The target was the adenylate/guanylate cyclase catalytic domain protein from Leptospira interrogans.

Target sequence: MIPSFWNLEIGIGINTGSVILGTVGSERRIDTTVIGDAVDLSSGLRSLTALYKSKILISHHTYLRLHRMSEIGIRMIDSVILKERDQAVDIYEVIESDPESIKEFKLKTLELLSQGILEYKSKRFDEAAKIFRQLYREEPKDFISMIYLKRCKLYSSKPPDENWDGVFRFQTK

Starting minibinder: MEEEEDDSDDVDDIIYLAILLYKKLKEAEKGKPKPKEKDVKVYAVHKGDDPVVVIAIFVNGLDEEE

Predicted starting complex, target first:
Amino acid sequence: MIPSFWNLEIGIGINTGSVILGTVGSERRIDTTVIGDAVDLSSGLRSLTALYKSKILISHHTYLRLHRMSEIGIRMIDSVILKERDQAVDIYEVIESDPESIKEFKLKTLELLSQGILEYKSKRFDEAAKIFRQLYREEPKDFISMIYLKRCKLYSSKPPDENWDGVFRFQTK
Amino acid sequence: MEEEEDDSDDVDDIIYLAILLYKKLKEAEKGKPKPKEKDVKVYAVHKGDDPVVVIAIFVNGLDEEE
């Protein structure tokens, strides 16, 4: 019933942090497992690849450890607090797995995207929306622009608190 | 007192590995029946106080009605 030529969906989330090595099992079989906040964050980033329509997402914890980032197409795309968490994370997208035309667009528009994000974090949602509309119209496959457009619409009608830090909170009350 | 020494490219190498892995997974699955969903975690070497690089990989089965 399902066609044998389904497109594979792959998402990769990468984080760096301290973990706890644990063992599970019995005398006959012992498996090592890794537990901790850093593992949960990597899984959260992986889940966000579906929302953002991205392929590889890394946290700032991983980004800040890169020494050759000028050789890798990477762009900052969001600042969030994930569901069930209380710490903000900056999210960077590795664009090297995108089709060449999409990668070229993302590189060409790095500064414009950063300007849009700055306007958004400054609560200038109308100005931010103008930028994200331009980006989305030019390349709808760069989906982060649509995400920000939806947020700009929301926050124009329901502004965040005066002390808002520019961080988007998933499923927060 | 310097922590980013000559061999501190291991995180950079992990990013290159992830890029290559994505490419190989897409190539391996093209034209095949839908595989079972897989959530794979890969852990970099941990030594003492050094942080561990954690890679969470999902293959197939974005469950969301997108």

All structures, and all gains, losses and ties in binding, were computed rather than measured.

Leu62Ala shortened a residue in the binder's second strand that only grazed target Glu9. I scored the variant; predicted verdict, inconsequential. Alanine brushed target Asn7 and Glu9, suggesting that leucine's bulk had added little. The starting design remained the incumbent.

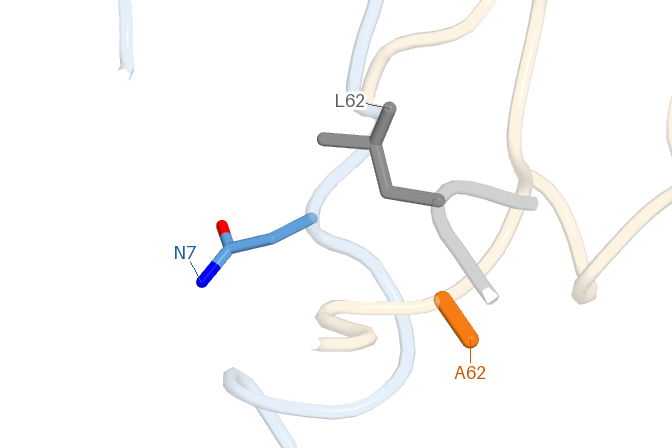
Leu62Ala near target Asn7, with the old binder overlaid on the new pose, the old side chain gray, the new one orange and target residues blue. Here and below, any dashes link polar atoms that lie close in one sampled model; the text follows the consensus of the predictions, so the two can differ.

Val52Ile enlarged a second-strand residue that made a backbone hydrogen bond with target Gly17 and packed against target Val19. I'd call it neutral for predicted binding, and it was not kept. Isoleucine lost those contacts and only skimmed target Thr16, so the contacts did not explain the tie.

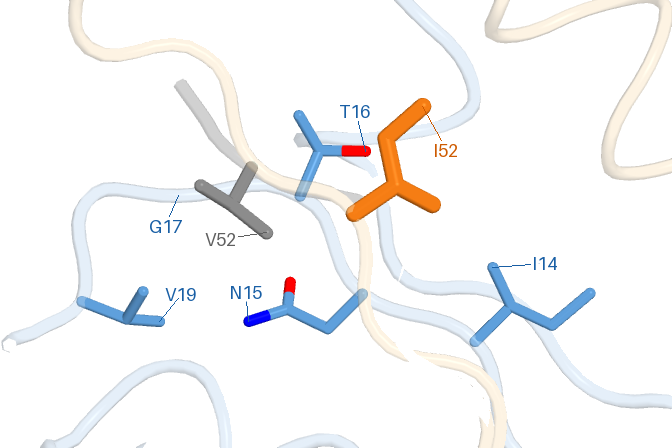
Val52Ile beside target Thr16, Gly17 and Val19.

Val53Ile, Ile55Lys and Phe58Leu altered the same strand. Val53 had lain loosely along target Ile14 to Thr16, Ile55 against target Ile14, and Phe58 against target Arg46 while pairing backbones with Gly11. Judged against the incumbent, the set diminished predicted binding. No reliable pose emerged. A charge beside hydrophobic Ile14 was a plausible, untested cause.

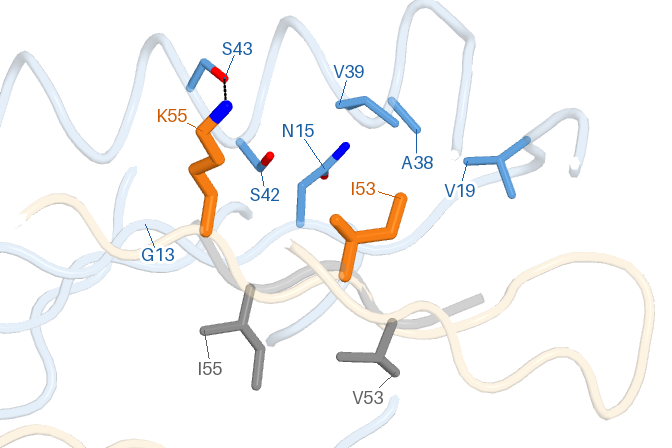
Val53Ile and Ile55Lys with target Gly13, Asn15, Val19 and Ser42.

Leu62Val replaced the leucine that grazed target Glu9. The variant's computed verdict was beneficial, and it became the incumbent. Valine packed against Glu9 and made a backbone hydrogen bond with target Asn7. Its beta-branched side chain favors an extended backbone, which may explain why it lengthened the strand pairing where leucine and alanine had not.

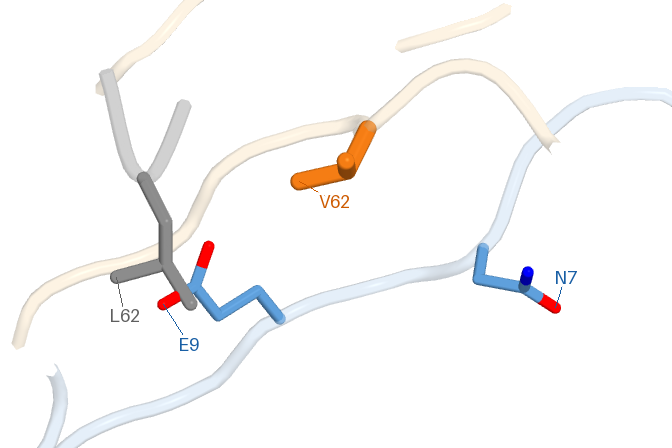
Leu62Val with target Asn7 and Glu9, the old binder overlaid on the new pose.

Pro33Arg changed a binder loop residue in faint contact with target Trp6. I'd call it a loser for predicted binding. Arginine found no lasting partner, although binder Ala44 gained contact with target Val34. Proline's rigidity may have mattered more than its own contact, by holding the loop near Trp6.

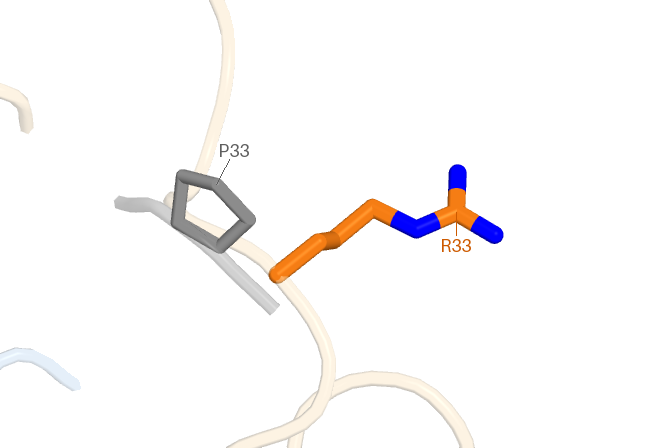
Pro33Arg, with no target residue close enough to be drawn.

Asp12Arg, Lys34Arg and Tyr43Trp came together. Helical Asp12 had hydrogen-bonded to the backbone of target His67 and Arg68 and formed a salt bridge with Arg68. Lys34 had rested on target Trp6, and Tyr43 on target Val34 and Val39. Against the incumbent, the variant weakened modelled binding. Arg12 moved to target Ile72, Arg34 kept only glancing contacts, and Trp43 had no steady partner. Binder Asp13 also lost its bridge to Arg68, while binder Asp7 gained one to target Arg65. Charge reversal beside Arg68 probably hurt, but was not isolated.

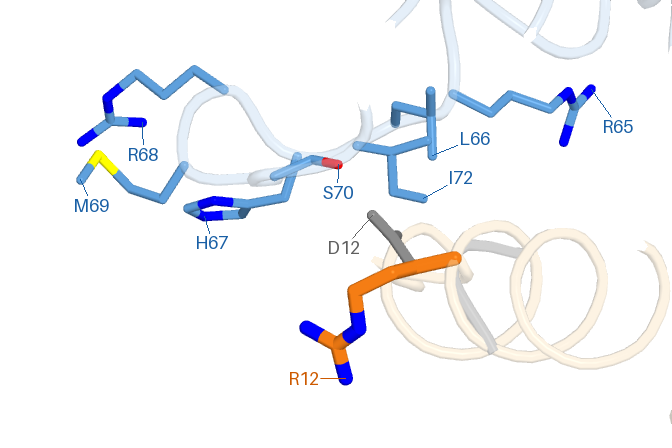
Asp12Arg with target Arg65, His67, Arg68 and Ile72.

Val52Thr, Ile55Pro and Ala56Leu fell in the second strand. Val52 had paired with target Gly17, Ile55 had touched target Ile14, and Ala56 had paired with target Gly13 beside Ser42 and Arg46. I scored the variant; predicted verdict, detrimental. The complex could not be modelled with confidence. Proline lacks an amide hydrogen and distorts strands, making it a suspect, though leucine might also have crowded the target helix.

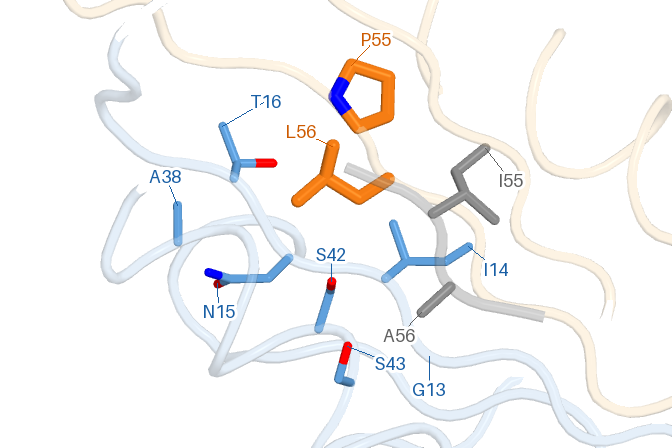
Ala56Leu and Ile55Pro, laid onto the earlier design's pose, with target Gly13, Ile14, Ser42 and Ser43.

Asp9Glu and Lys34Asp changed binder loop residues that had, respectively, formed a salt bridge with target Arg68 and leaned on target Trp6. I'd call the pair a loser for computed binding. Glu9 merely brushed target His67, Asp34 had no stable contact, and binder Pro35 also left Trp6. Keeping the charge at position 9 had not preserved the bridge, and aspartate lacked lysine's long aliphatic stem for covering a ring. Either could have contributed.

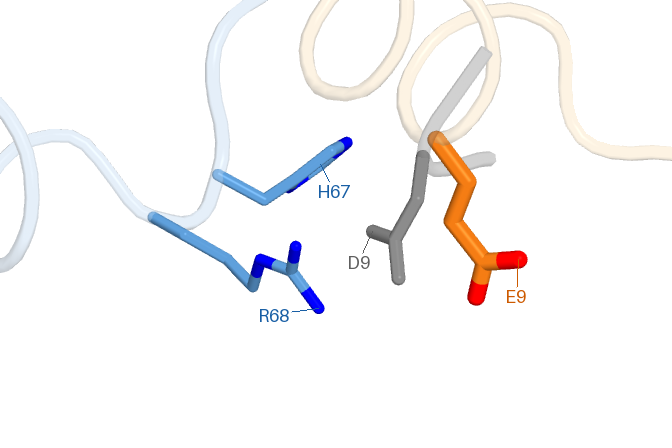
Asp9Glu beside target His67 and Arg68.

Val53Thr put a hydroxyl on a strand residue that packed against target Thr16. Judged against the incumbent, it left predicted binding about the same and was set aside. Threonine paired backbones with target Gly17 and touched Val19, and binder Ala44 reached target Val34. Binder Ala56 and Val59 lost their packing on target Arg46 and Leu8, perhaps cancelling those gains.

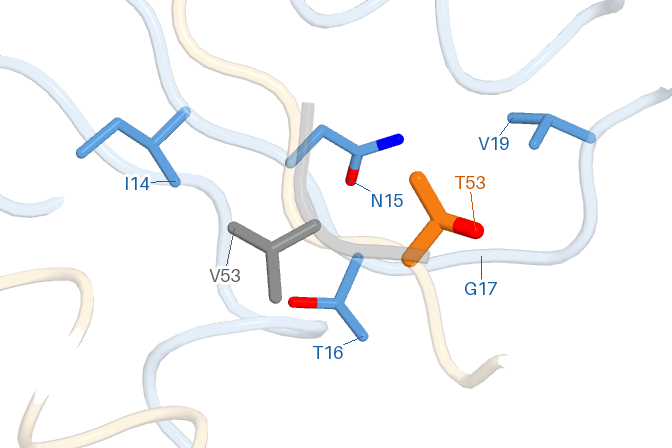
Val53Thr with target Thr16, Gly17 and Val19.

Ile19Tyr and Pro33Ser replaced a helix residue seated against target Val94 and Glu96 and the proline near target Trp6. The predicted verdict was strongly detrimental. No trustworthy pose remained. Tyrosine may have been too large for the helix interface, and serine may have loosened the loop.

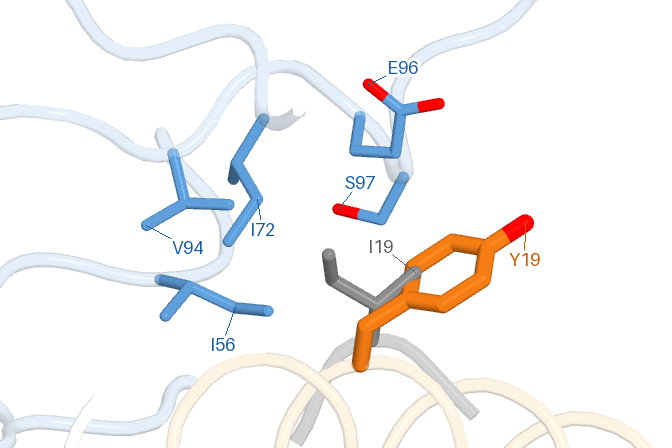
Ile19Tyr with target Ile56, Ile72, Val94 and Glu96.

Glu29Asp shortened a helix residue lying against target Leu8, and Pro33Gln replaced the proline that skimmed target Trp6. I'd call this variant a loser for expected binding. Asp29 still reached Leu8 and binder Ser8 gained a hydrogen bond to target His67, but Gln33 held no contact. As with Pro33Arg, a more flexible loop could have been responsible.

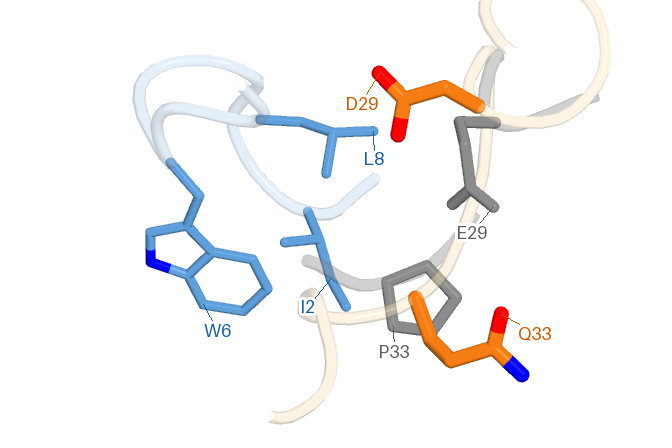
Glu29Asp and Pro33Gln with target Ile2, Trp6 and Leu8.

Ala18Tyr, Phe58His and Glu64Asp were combined. Helical Ala18 had sat just within reach of target Ile12, Ile14 and Ile56. Phe58 had paired with target Gly11 and covered Arg46, and Glu64 had paired with and packed against target Phe5. Relative to the incumbent, predicted binding fell sharply. The pose was too uncertain to read. A large ring in alanine's place might have pushed the helix off the target's isoleucines, though the other substitutions could not be excluded.

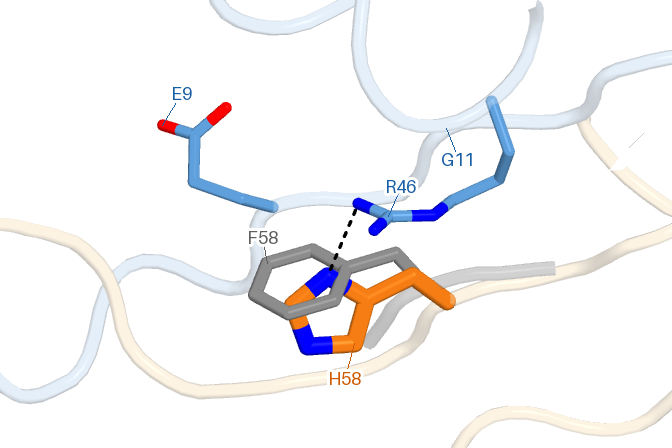
Phe58His with target Glu9, Gly11 and Arg46.

Leu25Val, Val52Ala and Val62Ala trimmed binder side chains that packed against target Ile10, Val19 and Glu9, respectively. I scored the variant; computed verdict, detrimental. Val25 still touched Ile10, while Ala52 kept its backbone bond but lost Val19. Ala62 lost the pairing with target Asn7, and binder Pro35 left target Trp6. Giving up the earlier gain from Val62 probably accounted for some of the decline.

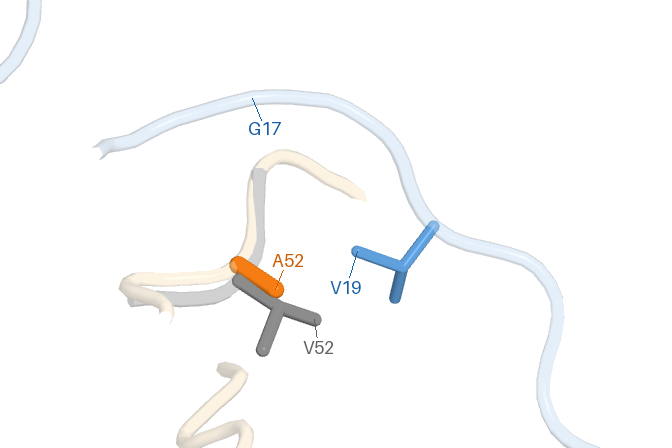
Val52Ala with target Gly17 and Val19.

Ala56Asn and Asn60Leu changed second-strand residues whose backbones paired with target Gly13 and Glu9. Ala56 had also touched target Ser42 and Arg46. I'd call the pair a winner for predicted binding by a wide margin, and it became the incumbent. Both pairings survived, and Asn56 hydrogen-bonded to Ser42 and Arg46 and packed against Ser43. Binder Val40, Ala44 and Phe58 gained contacts with target Arg46, Val34 and Glu9, respectively. An amide seemed well suited to this polar helix face, but leucine also favors strands more than asparagine does, so the credit could not be divided.

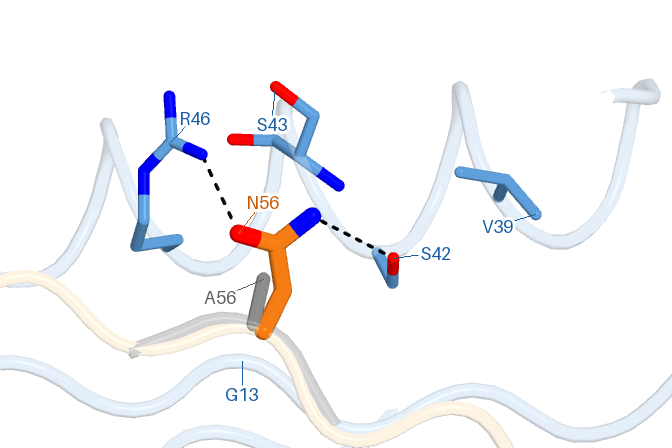
Ala56Asn with target Gly13, Ser42, Ser43 and Arg46.

Pro51Lys, Val53Thr and Glu66Asn followed. Pro51 had packed against target Gly17 and Arg65, Val53 now only grazed target Ile14 to Thr16, and terminal Glu66 had no steady partner. Judged against the incumbent, the variant improved predicted binding and replaced it. Lys51 kept proline's contacts despite the like charge of Arg65, Thr53 hydrogen-bonded to Thr16, and Asn66 stayed free. The binder's first strand traded contacts, with Asp39 now bridging to target Arg46. The new polar bonds may have helped, although Val53Thr alone had been neutral earlier.

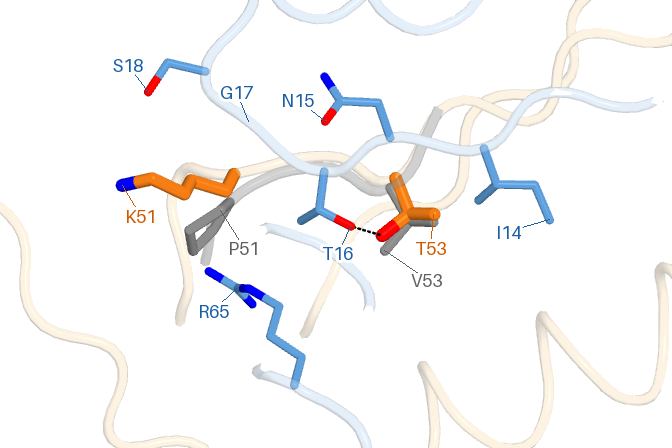
Pro51Lys and Val53Thr with target Thr16, Gly17 and Arg65.

Lys51Tyr replaced the lysine lying against target Gly17 and Arg65. Its predicted verdict was inconsequential, and the incumbent stood. Tyrosine packed against target Thr16 and Arg65 without the like charge, but binder Asp39 lost its salt bridge amid other shifts. The position appeared not to need lysine specifically.

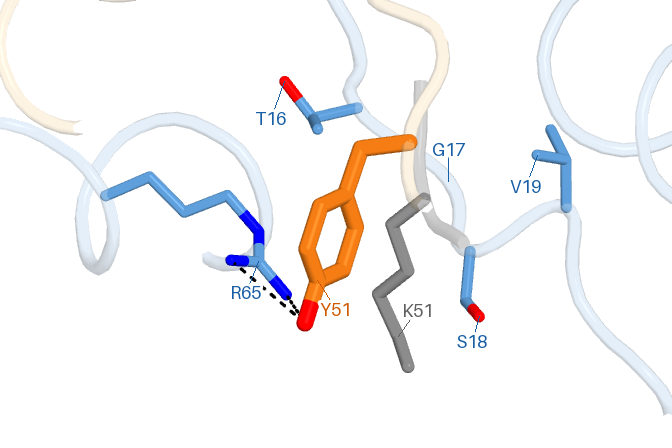
Lys51Tyr with target Thr16, Gly17 and Arg65.

Ile19Val and Glu64Lys changed the helix residue on target Val94 and Glu96 and the tail residue paired with target Phe5. I'd call the pair neutral for modelled binding, and it was not kept. Val19 lost Val94, while Lys64 retained the backbone bond and spread across target Phe5, Trp6 and Asn7. The effects may have offset each other, or both been small.

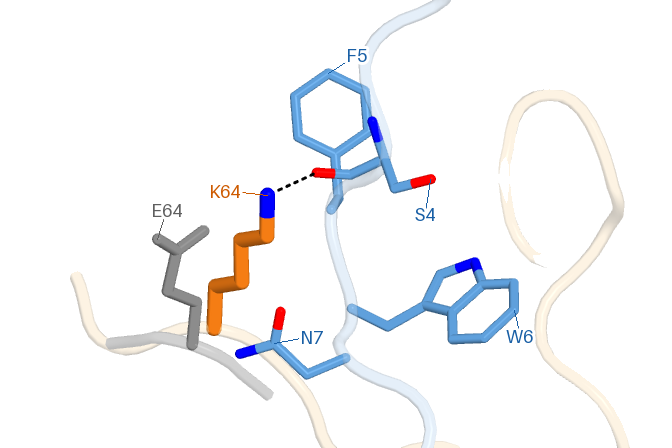
Glu64Lys with target Phe5, Trp6 and Asn7.

The best design carried Pro51Lys, Val53Thr, Ala56Asn, Asn60Leu, Leu62Val and Glu66Asn. It had a confidently modelled interface and was predicted to bind far better than the start.

Final minibinder: MEEEEDDSDDVDDIIYLAILLYKKLKEAEKGKPKPKEKDVKVYAVHKGDDKVTVINIFVLGVDEEN

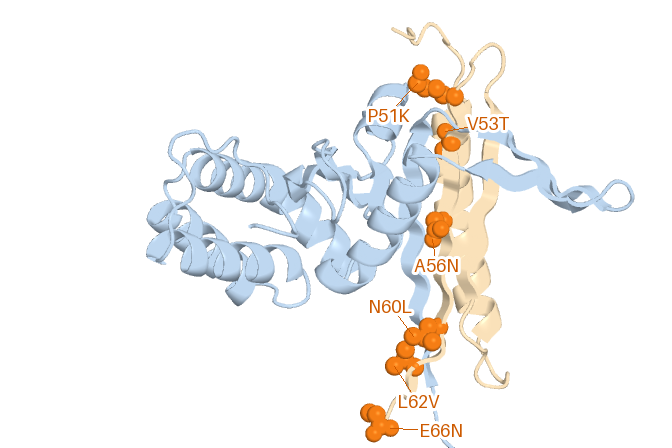
The final complex, with the target pale blue, the binder pale orange and side chains that differ from the start as orange spheres.

Overall, the predictions favored a long binder strand, with the even positions from 52 to 64 pairing backbones with the target from Gly17 back to Phe5. Along it they favored beta-branched valine at 62 and, as a pair, leucine at 60 with asparagine at 56, whose amide bonded to target Ser43 and Arg46 in the final model. Positions 51 and 53 allowed some variation.

The favored helix set aliphatic Ile15, Ile19 and Leu25 against target Ile72, Val94 and Ile10. Binder Asp9, Asp12 and Asp13 supplied negative charge for target Arg68, while Lys34 and Pro35 covered target Trp6 beside a rigid Pro33.

The predictions disfavored replacing Pro33. With less certainty, because these came only in combinations, they also disfavored tyrosine at 18 or 19, lysine or proline at 55, positive charge at 12, and replacing Lys34 or Phe58.